# Tuning an antibody against ribosomal protein uL24

The surface this antibody covers is a patch of strands, flanked by loops and a short helix, where positively charged side chains lie among hydrophobic ones. It belongs to the target, large ribosomal subunit protein uL24 from the Parcubacteria group. All structures and binding outcomes here come from computation, not measurement.

Target sequence: MKIKKGDNVIIITGKDKGKGGKIVRILTLQNKVIVEGLNMMKKHQRPRKSGEKGSMINIAMPIHASNVRKEK

Starting antibody variable domains: VH: QVQLQQPGAELVMPGASVKLSCKASGYTFINYPMHWVKQRPGEGLEWIGEIDPYNDDTNDNQKFKGKATLTVDKSSSTAYMQLSSLTSEDSAVYYCAREGDDDVLELFKKYWGQGTSVTVSS VL: DIQMTQSPSSLSASLGGKVTITCKASQDIYSFLAWYQHKPGKGPRLLIHYASLLEPGIPSRFSGSGSGRDYSFSISNLEPVDIATYYCLQVTGPETFGAGTKLELK

Predicted complex (target, then binder):
Amino acid sequence: MKIKKGDNVIIITGKDKGKGGKIVRILTLQNKVIVEGLNMMKKHQRPRKSGEKGSMINIAMPIHASNVRKEK
Amino acid sequence: QVQLQQPGAELVMPGASVKLSCKASGYTFINYPMHWVKQRPGEGLEWIGEIDPYNDDTNDNQKFKGKATLTVDKSSSTAYMQLSSLTSEDSAVYYCAREGDDDVLELFKKYWGQGTSVTVSS
Amino acid sequence: DIQMTQSPSSLSASLGGKVTITCKASQDIYSFLAWYQHKPGKGPRLLIHYASLLEPGIPSRFSGSGSGRDYSFSISNLEPVDIATYYCLQVTGPETFGAGTKLELK
């Protein structure tokens, strides 16, 4: 795998084809990457104590490395 | 439990080199990058770089190019940082830190060692 | 190369009070930001990650918020154990700490 944390990449397949961003994390064993601003999901953070409200957070979900290419 | 063992202190001469160790246990060493961080007395924390023990890839702070060299020994589950051409500017506490688990909610956490205090004296 | 501008460099505040620390990134970091507490003789302690997610075991009087380039960290109901230096850390590439904020109690 020739891509590294900090590289700019572009999605090459699927509905997000042509979108790009910087690699934030490489999950080497899964052959996946986390790309800033891409593949975001809203997840509900559980309350920490009874009576506290939970919160909604945006989490960047992993993208398989075969679906990106390095931007020059 | 993730444990990172670092020597407590190193006393070294100016102009010499020192190789700092970080022995890992409680997890599969090659699965997670190891980060190194510098803290000078009275100054803030500086990220030095990281090494992925799976393939020896590094991601380094440009400021430390030529000063710090990151390596691993997979057979002993030990990460190393060599500091060369030591000056008083290199006197600091140096931490190793393992990257967080591959769970999306744990992904950007770190597990820290206790730090090694390096003193460069004449 | 992402620069992190942390303000202020030092704070003096009263027990039971509230303080707020800010970090501004030189570019969008998409909430890939952590807040750390650092005390002499100990390793850095993670308080908050993803800009707003409190680490398990950290009191709810600590909070974080922000997005894009602009992030804030607050401690309410200050206690003597909060005397420390606090740092933001961006984790999108080569990582960058803010310069730190020393917190002292009056």

Residues are numbered sequentially along each chain. At the start, heavy-chain Glu50 forms a salt bridge with target Lys5, and heavy-chain Glu99 pairs with both Lys5 and Arg25. The light chain reaches from target Val24 and Glu36 to Arg48. Each mutant is built on, and compared with, the best design so far, called the baseline.

## Heavy-chain Asp52Thr and Asp101Tyr

With these two substitutions, predicted affinity holds steady. Position 52, in CDR-H2, gives up its hydrogen bond to target Thr28, while position 101, in CDR-H3, gains a backbone hydrogen bond to target Arg25. The loss and gain may cancel. Neither substitution is kept.

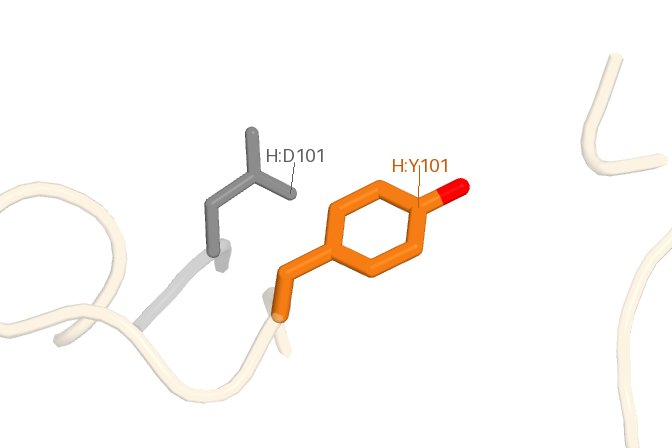
Heavy-chain Asp101Tyr, with the old side chain gray and the new one orange; target residues, blue in these close-ups, are too distant to be drawn here. Throughout, dashed lines are the polar contacts of just the one model drawn; some don't hold up in repeat predictions, and the text doesn't count them.

## Heavy-chain Pro33Tyr and Asp102Pro, light-chain Gly93Pro

This mutant leaves predicted affinity about the same. Tyr33 packs against target Lys5 and Arg25, Pro102 against Arg25, and Pro93 against Lys5 and Gly6, while heavy-chain Val104 loses target Ile59. The contacts do not explain why the extra packing brings no benefit. The baseline stands.

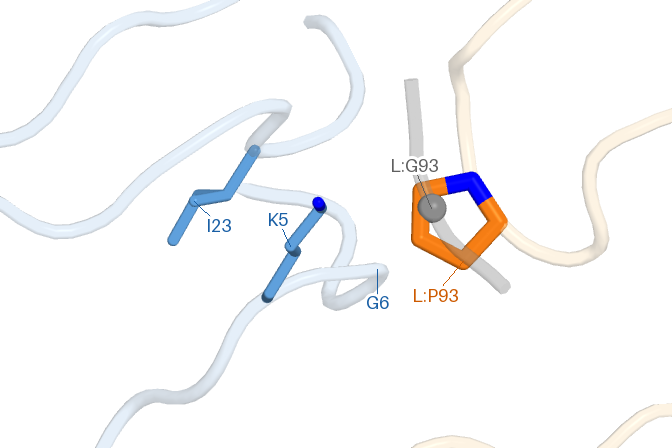
Light-chain Gly93Pro with target Lys5, Gly6 and Ile23.

## Heavy-chain Phe108Ile, light-chain Tyr30Asn

Predicted affinity falls when these two aromatic residues are replaced. Phe108 only grazes target Arg25 in the baseline, whereas Tyr30, in CDR-L1, rests on target Glu36 and Gly37. The mutant cannot be placed reliably on the target, so its contacts are unknown. Either substitution could be responsible, and both are dropped.

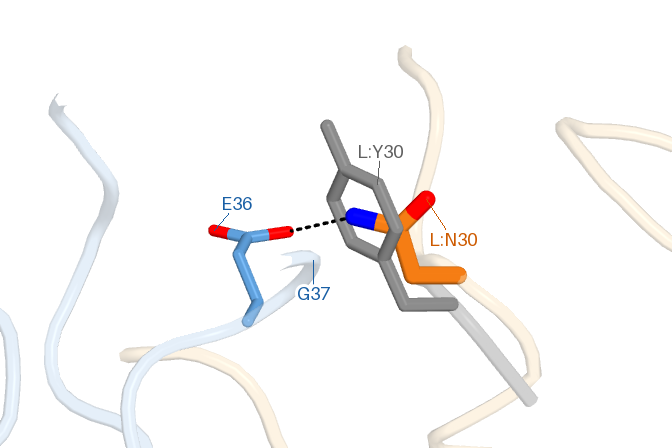
Light-chain Tyr30Asn with target Glu36 and Gly37.

## Light-chain Leu54Thr

Leu54Thr, in CDR-L2, makes little difference to predicted affinity. Threonine still packs against target Arg48, though the backbone hydrogen bond to it disappears, suggesting that this bond contributes little. Leucine stays.

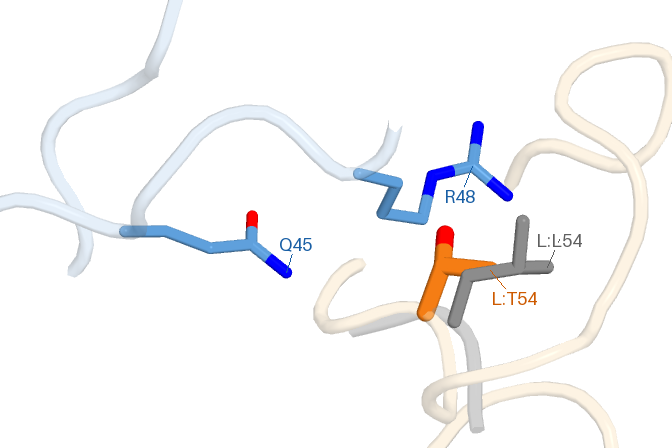
Light-chain Leu54Thr with target Gln45 and Arg48.

## Heavy-chain Asp102Ser

Predicted affinity is essentially unchanged by Asp102Ser. Aspartate only brushes target Leu27 and Gln30, whereas serine packs on the first and hydrogen-bonds to the second. A bond at this site may merely replace one with water. The substitution is not kept.

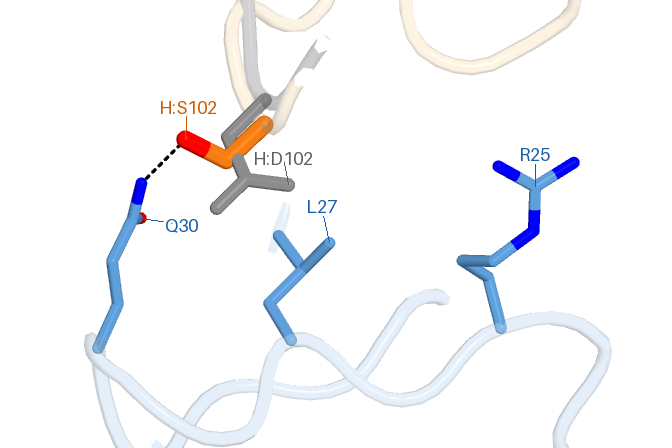
Heavy-chain Asp102Ser with target Arg25, Leu27 and Gln30.

## Heavy-chain Tyr54Arg, Asp102Pro and Asp103Leu, light-chain Ser31Asn

Together, these substitutions make predicted affinity rise. Two positions without steady contacts now engage: Leu103 packs on target Gln30, and Asn31 packs on target Ile57 and hydrogen-bonds to the backbone of Asn58. Pro102 remains marginal, and Arg54 loses most of the tyrosine's contact with target Thr28 and Leu29. Nearby, heavy-chain Leu105 settles on target Met61 and Pro62.

Removing two aspartates may make CDR-H3 cheaper to bury, but no substitution can be credited alone. All four enter the baseline.

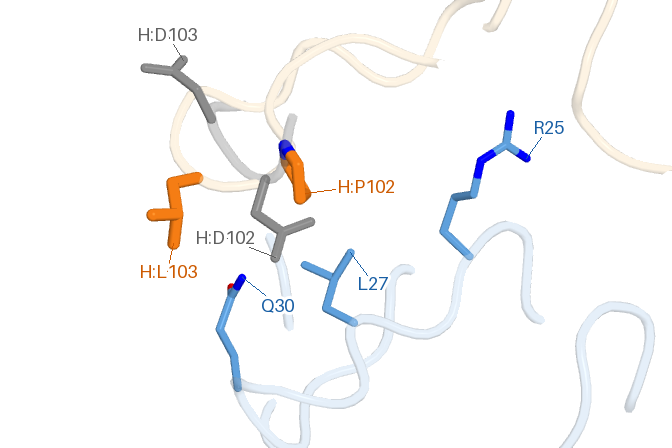
Heavy-chain Asp102Pro and Asp103Leu with target Arg25, Leu27 and Gln30.

## Light-chain Leu53Ile, Thr92Val and Gly93Pro

Predicted affinity rises with this trio. Ile53 packs on target Gln45 and Ile57 as leucine did, and Val92, like threonine, makes only glancing contact. The visible difference is at position 93 in CDR-L3. Glycine hardly reaches target Lys5, but proline packs on Lys5, Gly6 and Val24 and makes a backbone hydrogen bond to Lys22.

Proline may also stiffen the loop, although it was part of an earlier neutral mutant and is never tested alone. All three are carried forward.

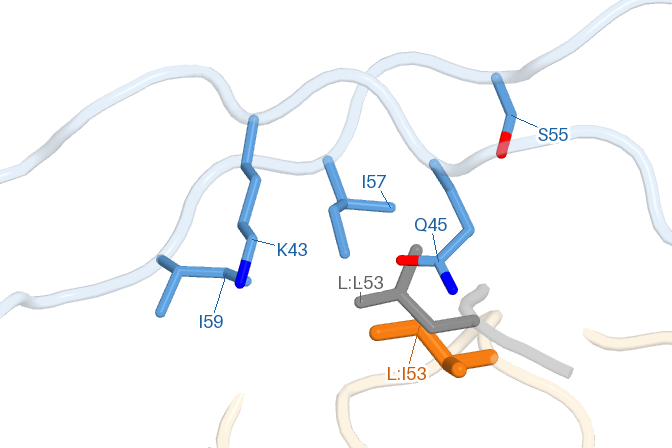
Light-chain Leu53Ile with target Lys43, Gln45, Ser55, Ile57 and Ile59.

## Heavy-chain Pro33Tyr

On its own, Pro33Tyr raises predicted affinity. Proline at this CDR-H1 position has no steady contact, whereas tyrosine packs on target Lys5 and Arg25 and hydrogen-bonds to Arg25. Heavy-chain Pro102 also closes onto Arg25 and Leu27.

Tyrosine suits long basic side chains because its ring can lie along them while its hydroxyl accepts a hydrogen bond. That bond was absent from the earlier neutral mutant containing Tyr33, so the benefit may depend on the surroundings. Tyr33 joins the baseline.

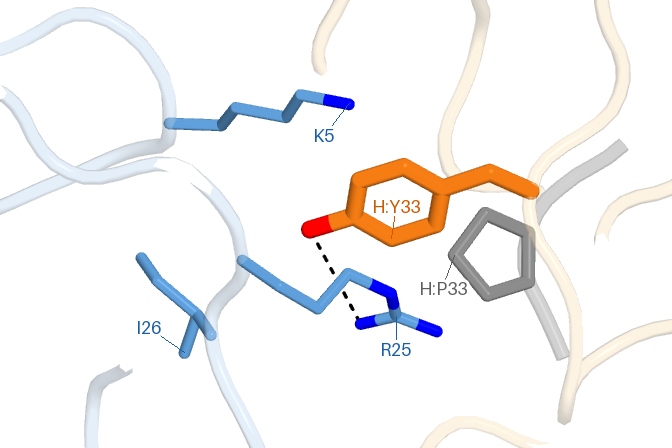
Heavy-chain Pro33Tyr with target Lys5, Arg25 and Ile26.

## Light-chain Tyr30Asp

With Tyr30Asp, predicted affinity falls. Aspartate still touches target Glu36 but loses Gly37, and it brings two negative charges together. Heavy-chain Tyr33 also loses its hydrogen bond to target Arg25. Repulsion and reduced packing probably both contribute, and the tyrosine is retained.

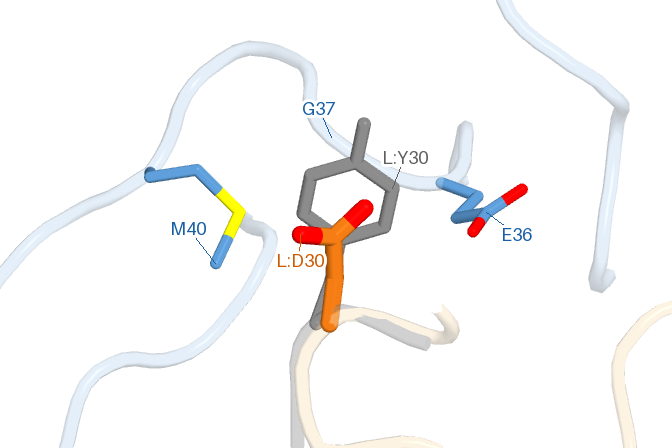
Light-chain Tyr30Asp with target Glu36, Gly37 and Met40.

## Heavy-chain Leu107Phe, light-chain Asn31Tyr and Phe32Ala

Predicted affinity falls sharply for this combination. In the baseline, Leu107 packs on target Arg25 and Ile34, Asn31 bonds to the backbone of target Asn58, and Phe32 covers target Val24, Glu36 and Ala60. The mutant yields no trustworthy model of the complex. Crowding by two new rings and a gap left by alanine are plausible causes, but cannot be separated. The baseline is unchanged.

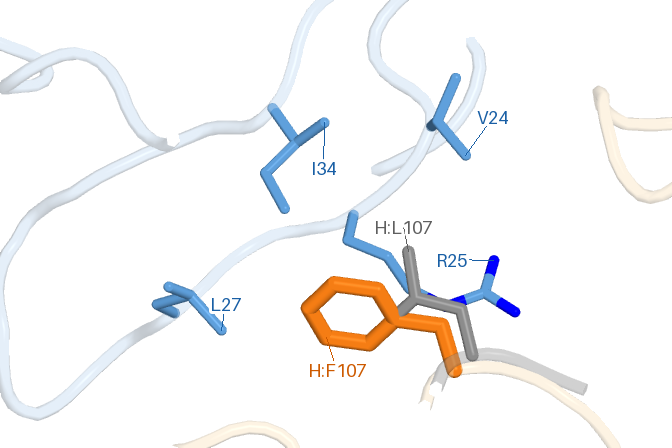
Heavy-chain Leu107Phe with target Val24, Arg25, Leu27 and Ile34.

## Heavy-chain Lys109Pro, light-chain Leu54Trp

This pair brings a rise in predicted affinity. Leu54 has only slight contact with target Arg48 in this baseline, while the broad tryptophan ring packs on both Gln45 and Arg48. Position 109 has no steady target contact before or after, though proline could shape CDR-H3, and heavy-chain Asn31 gains a backbone hydrogen bond to target Arg25. The ring offers the more direct explanation, but its effect is not isolated. Both substitutions are kept.

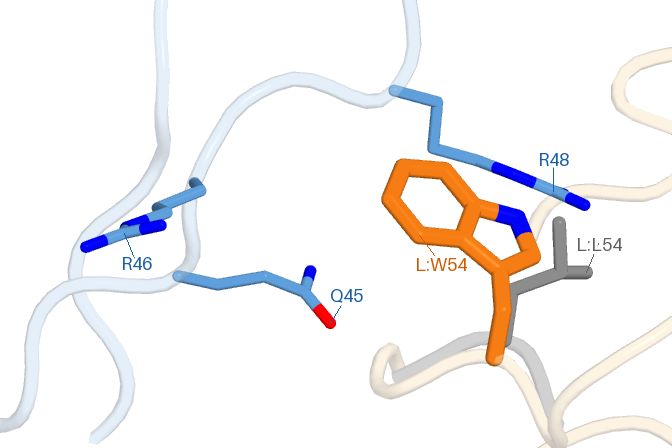
Light-chain Leu54Trp with target Gln45, Arg46 and Arg48.

## Heavy-chain Tyr33Phe and Glu99Arg

A steep fall in predicted affinity follows these substitutions. Phe33, lacking the hydroxyl, keeps none of the tyrosine's steady contacts with target Lys5 and Arg25. Arg99 replaces a salt bridge to Arg25 with a neighbouring positive charge. Arg25 thus loses two polar partners and faces likely repulsion. Neither substitution is adopted.

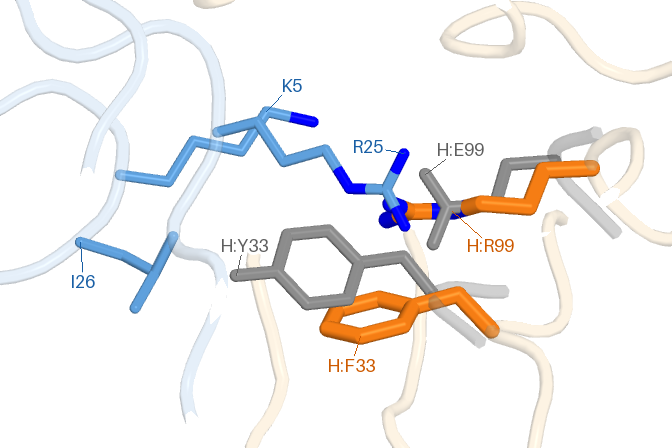
Heavy-chain Glu99Arg and Tyr33Phe with target Lys5, Arg25 and Ile26.

## Light-chain Tyr30Arg, Val91Ile, Pro93Arg and Glu95Val

Here predicted affinity falls by a wide margin. Arg30 preserves the packing on target Glu36 and Gly37, and position 91 remains peripheral. Arg93 gains a salt bridge to Glu36, but gives up the proline's contacts and sits near positively charged target Lys22. Val95 loses the salt bridge to target Lys5. The new ion pair apparently cannot offset the disruption around Lys5, and all four are discarded.

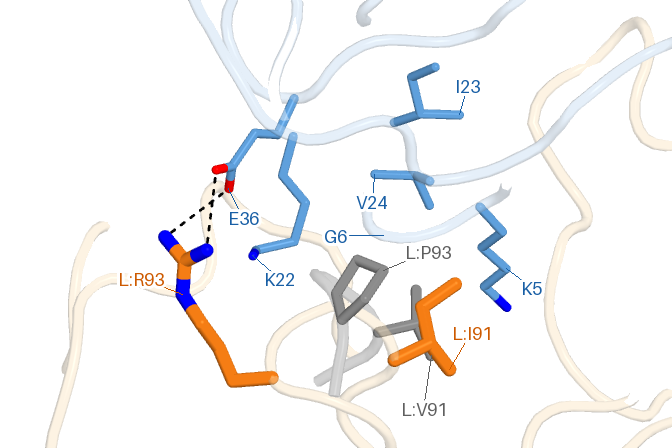
Light-chain Pro93Arg and Val91Ile with target Lys5, Gly6, Lys22, Ile23, Val24 and Glu36.

## Heavy-chain Glu99Asn

Predicted affinity falls with Glu99Asn alone. Shorter and uncharged, asparagine scarcely reaches target Arg25, losing both the packing and the salt bridge. Together with the Arg99 mutant, this suggests that the position needs negative charge and enough reach. Glutamate remains.

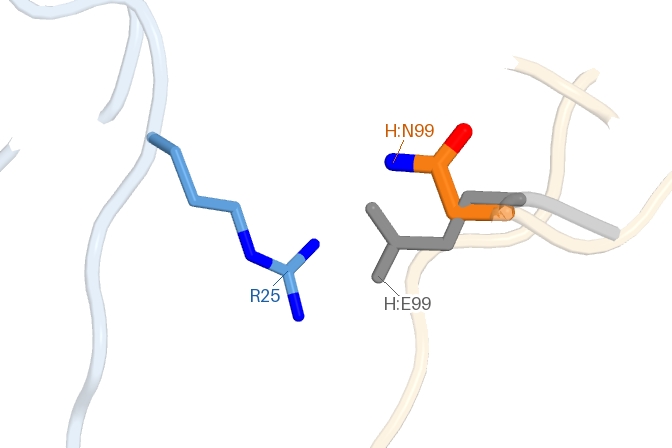
Heavy-chain Glu99Asn with target Arg25.

## Heavy-chain Tyr33Asn, Pro102Arg and Leu107Ile, light-chain Val92Thr

These four substitutions cause a large fall in predicted affinity. Asn33 loses target Lys5 and only skims Arg25, and Arg102 loses the proline's packing on Arg25 and Leu27. Ile107 keeps Arg25 but releases target Ile34, while Thr92 loosens contact with target Glu36. Thinner packing around Arg25 is a likely cause, though the individual effects are unknown. None is kept.

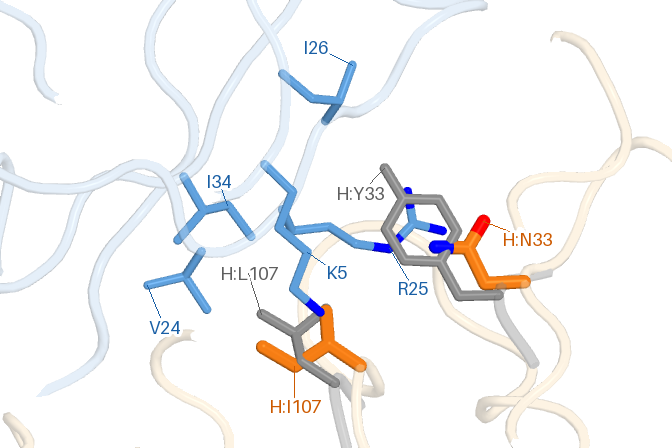
Heavy-chain Leu107Ile and Tyr33Asn with target Lys5, Val24, Arg25, Ile26 and Ile34.

## The resulting design

The best design is the baseline established by heavy-chain Lys109Pro and light-chain Leu54Trp. It also carries heavy-chain Pro33Tyr, Tyr54Arg, Asp102Pro and Asp103Leu, and light-chain Ser31Asn, Leu53Ile, Thr92Val and Gly93Pro. Its interface is modelled with confidence, and its predicted affinity is far above that of the starting antibody.

Final sequence: VH: QVQLQQPGAELVMPGASVKLSCKASGYTFINYYMHWVKQRPGEGLEWIGEIDPRNDDTNDNQKFKGKATLTVDKSSSTAYMQLSSLTSEDSAVYYCAREGDPLVLELFPKYWGQGTSVTVSS VL: DIQMTQSPSSLSASLGGKVTITCKASQDIYNFLAWYQHKPGKGPRLLIHYASIWEPGIPSRFSGSGSGRDYSFSISNLEPVDIATYYCLQVVPPETFGAGTKLELK

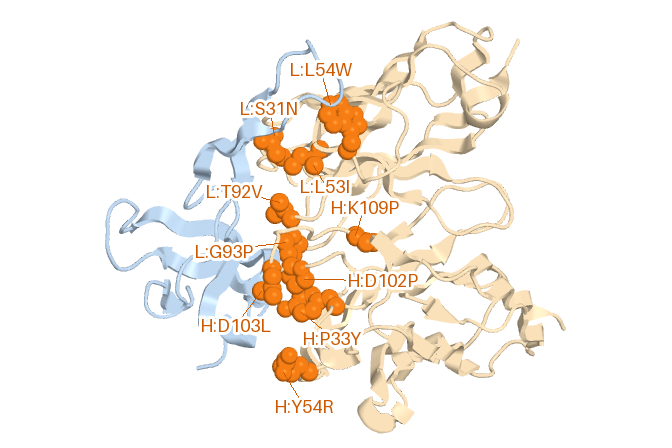
The final complex, with the target pale blue, the antibody pale orange and side chains that differ from the start as orange spheres.

## What this target wants from a binder

The predictions favor surrounding target Lys5 and Arg25 with acidic partners and close packing. Heavy-chain Glu50 and light-chain Glu95 pair with Lys5, heavy-chain Glu99 pairs with Arg25, and heavy-chain Tyr33 lies against both. Single substitutions support Tyr33 and Glu99 most directly, along with light-chain Tyr30 over target Glu36 and Gly37.

Evidence from combined substitutions favors prolines at heavy-chain 102 and light-chain 93, leucine at heavy-chain 107 and phenylalanine at light-chain 32 against the target's strands. It also favors a hydrogen-bonding asparagine at light-chain 31 and a broad ring at light-chain 54, beside target Gln45 and Arg48.

The predictions disfavor removing the salt bridges to Lys5 and Arg25, thinning the packing around them, and placing like charges beside target Arg25, Glu36 or Lys22.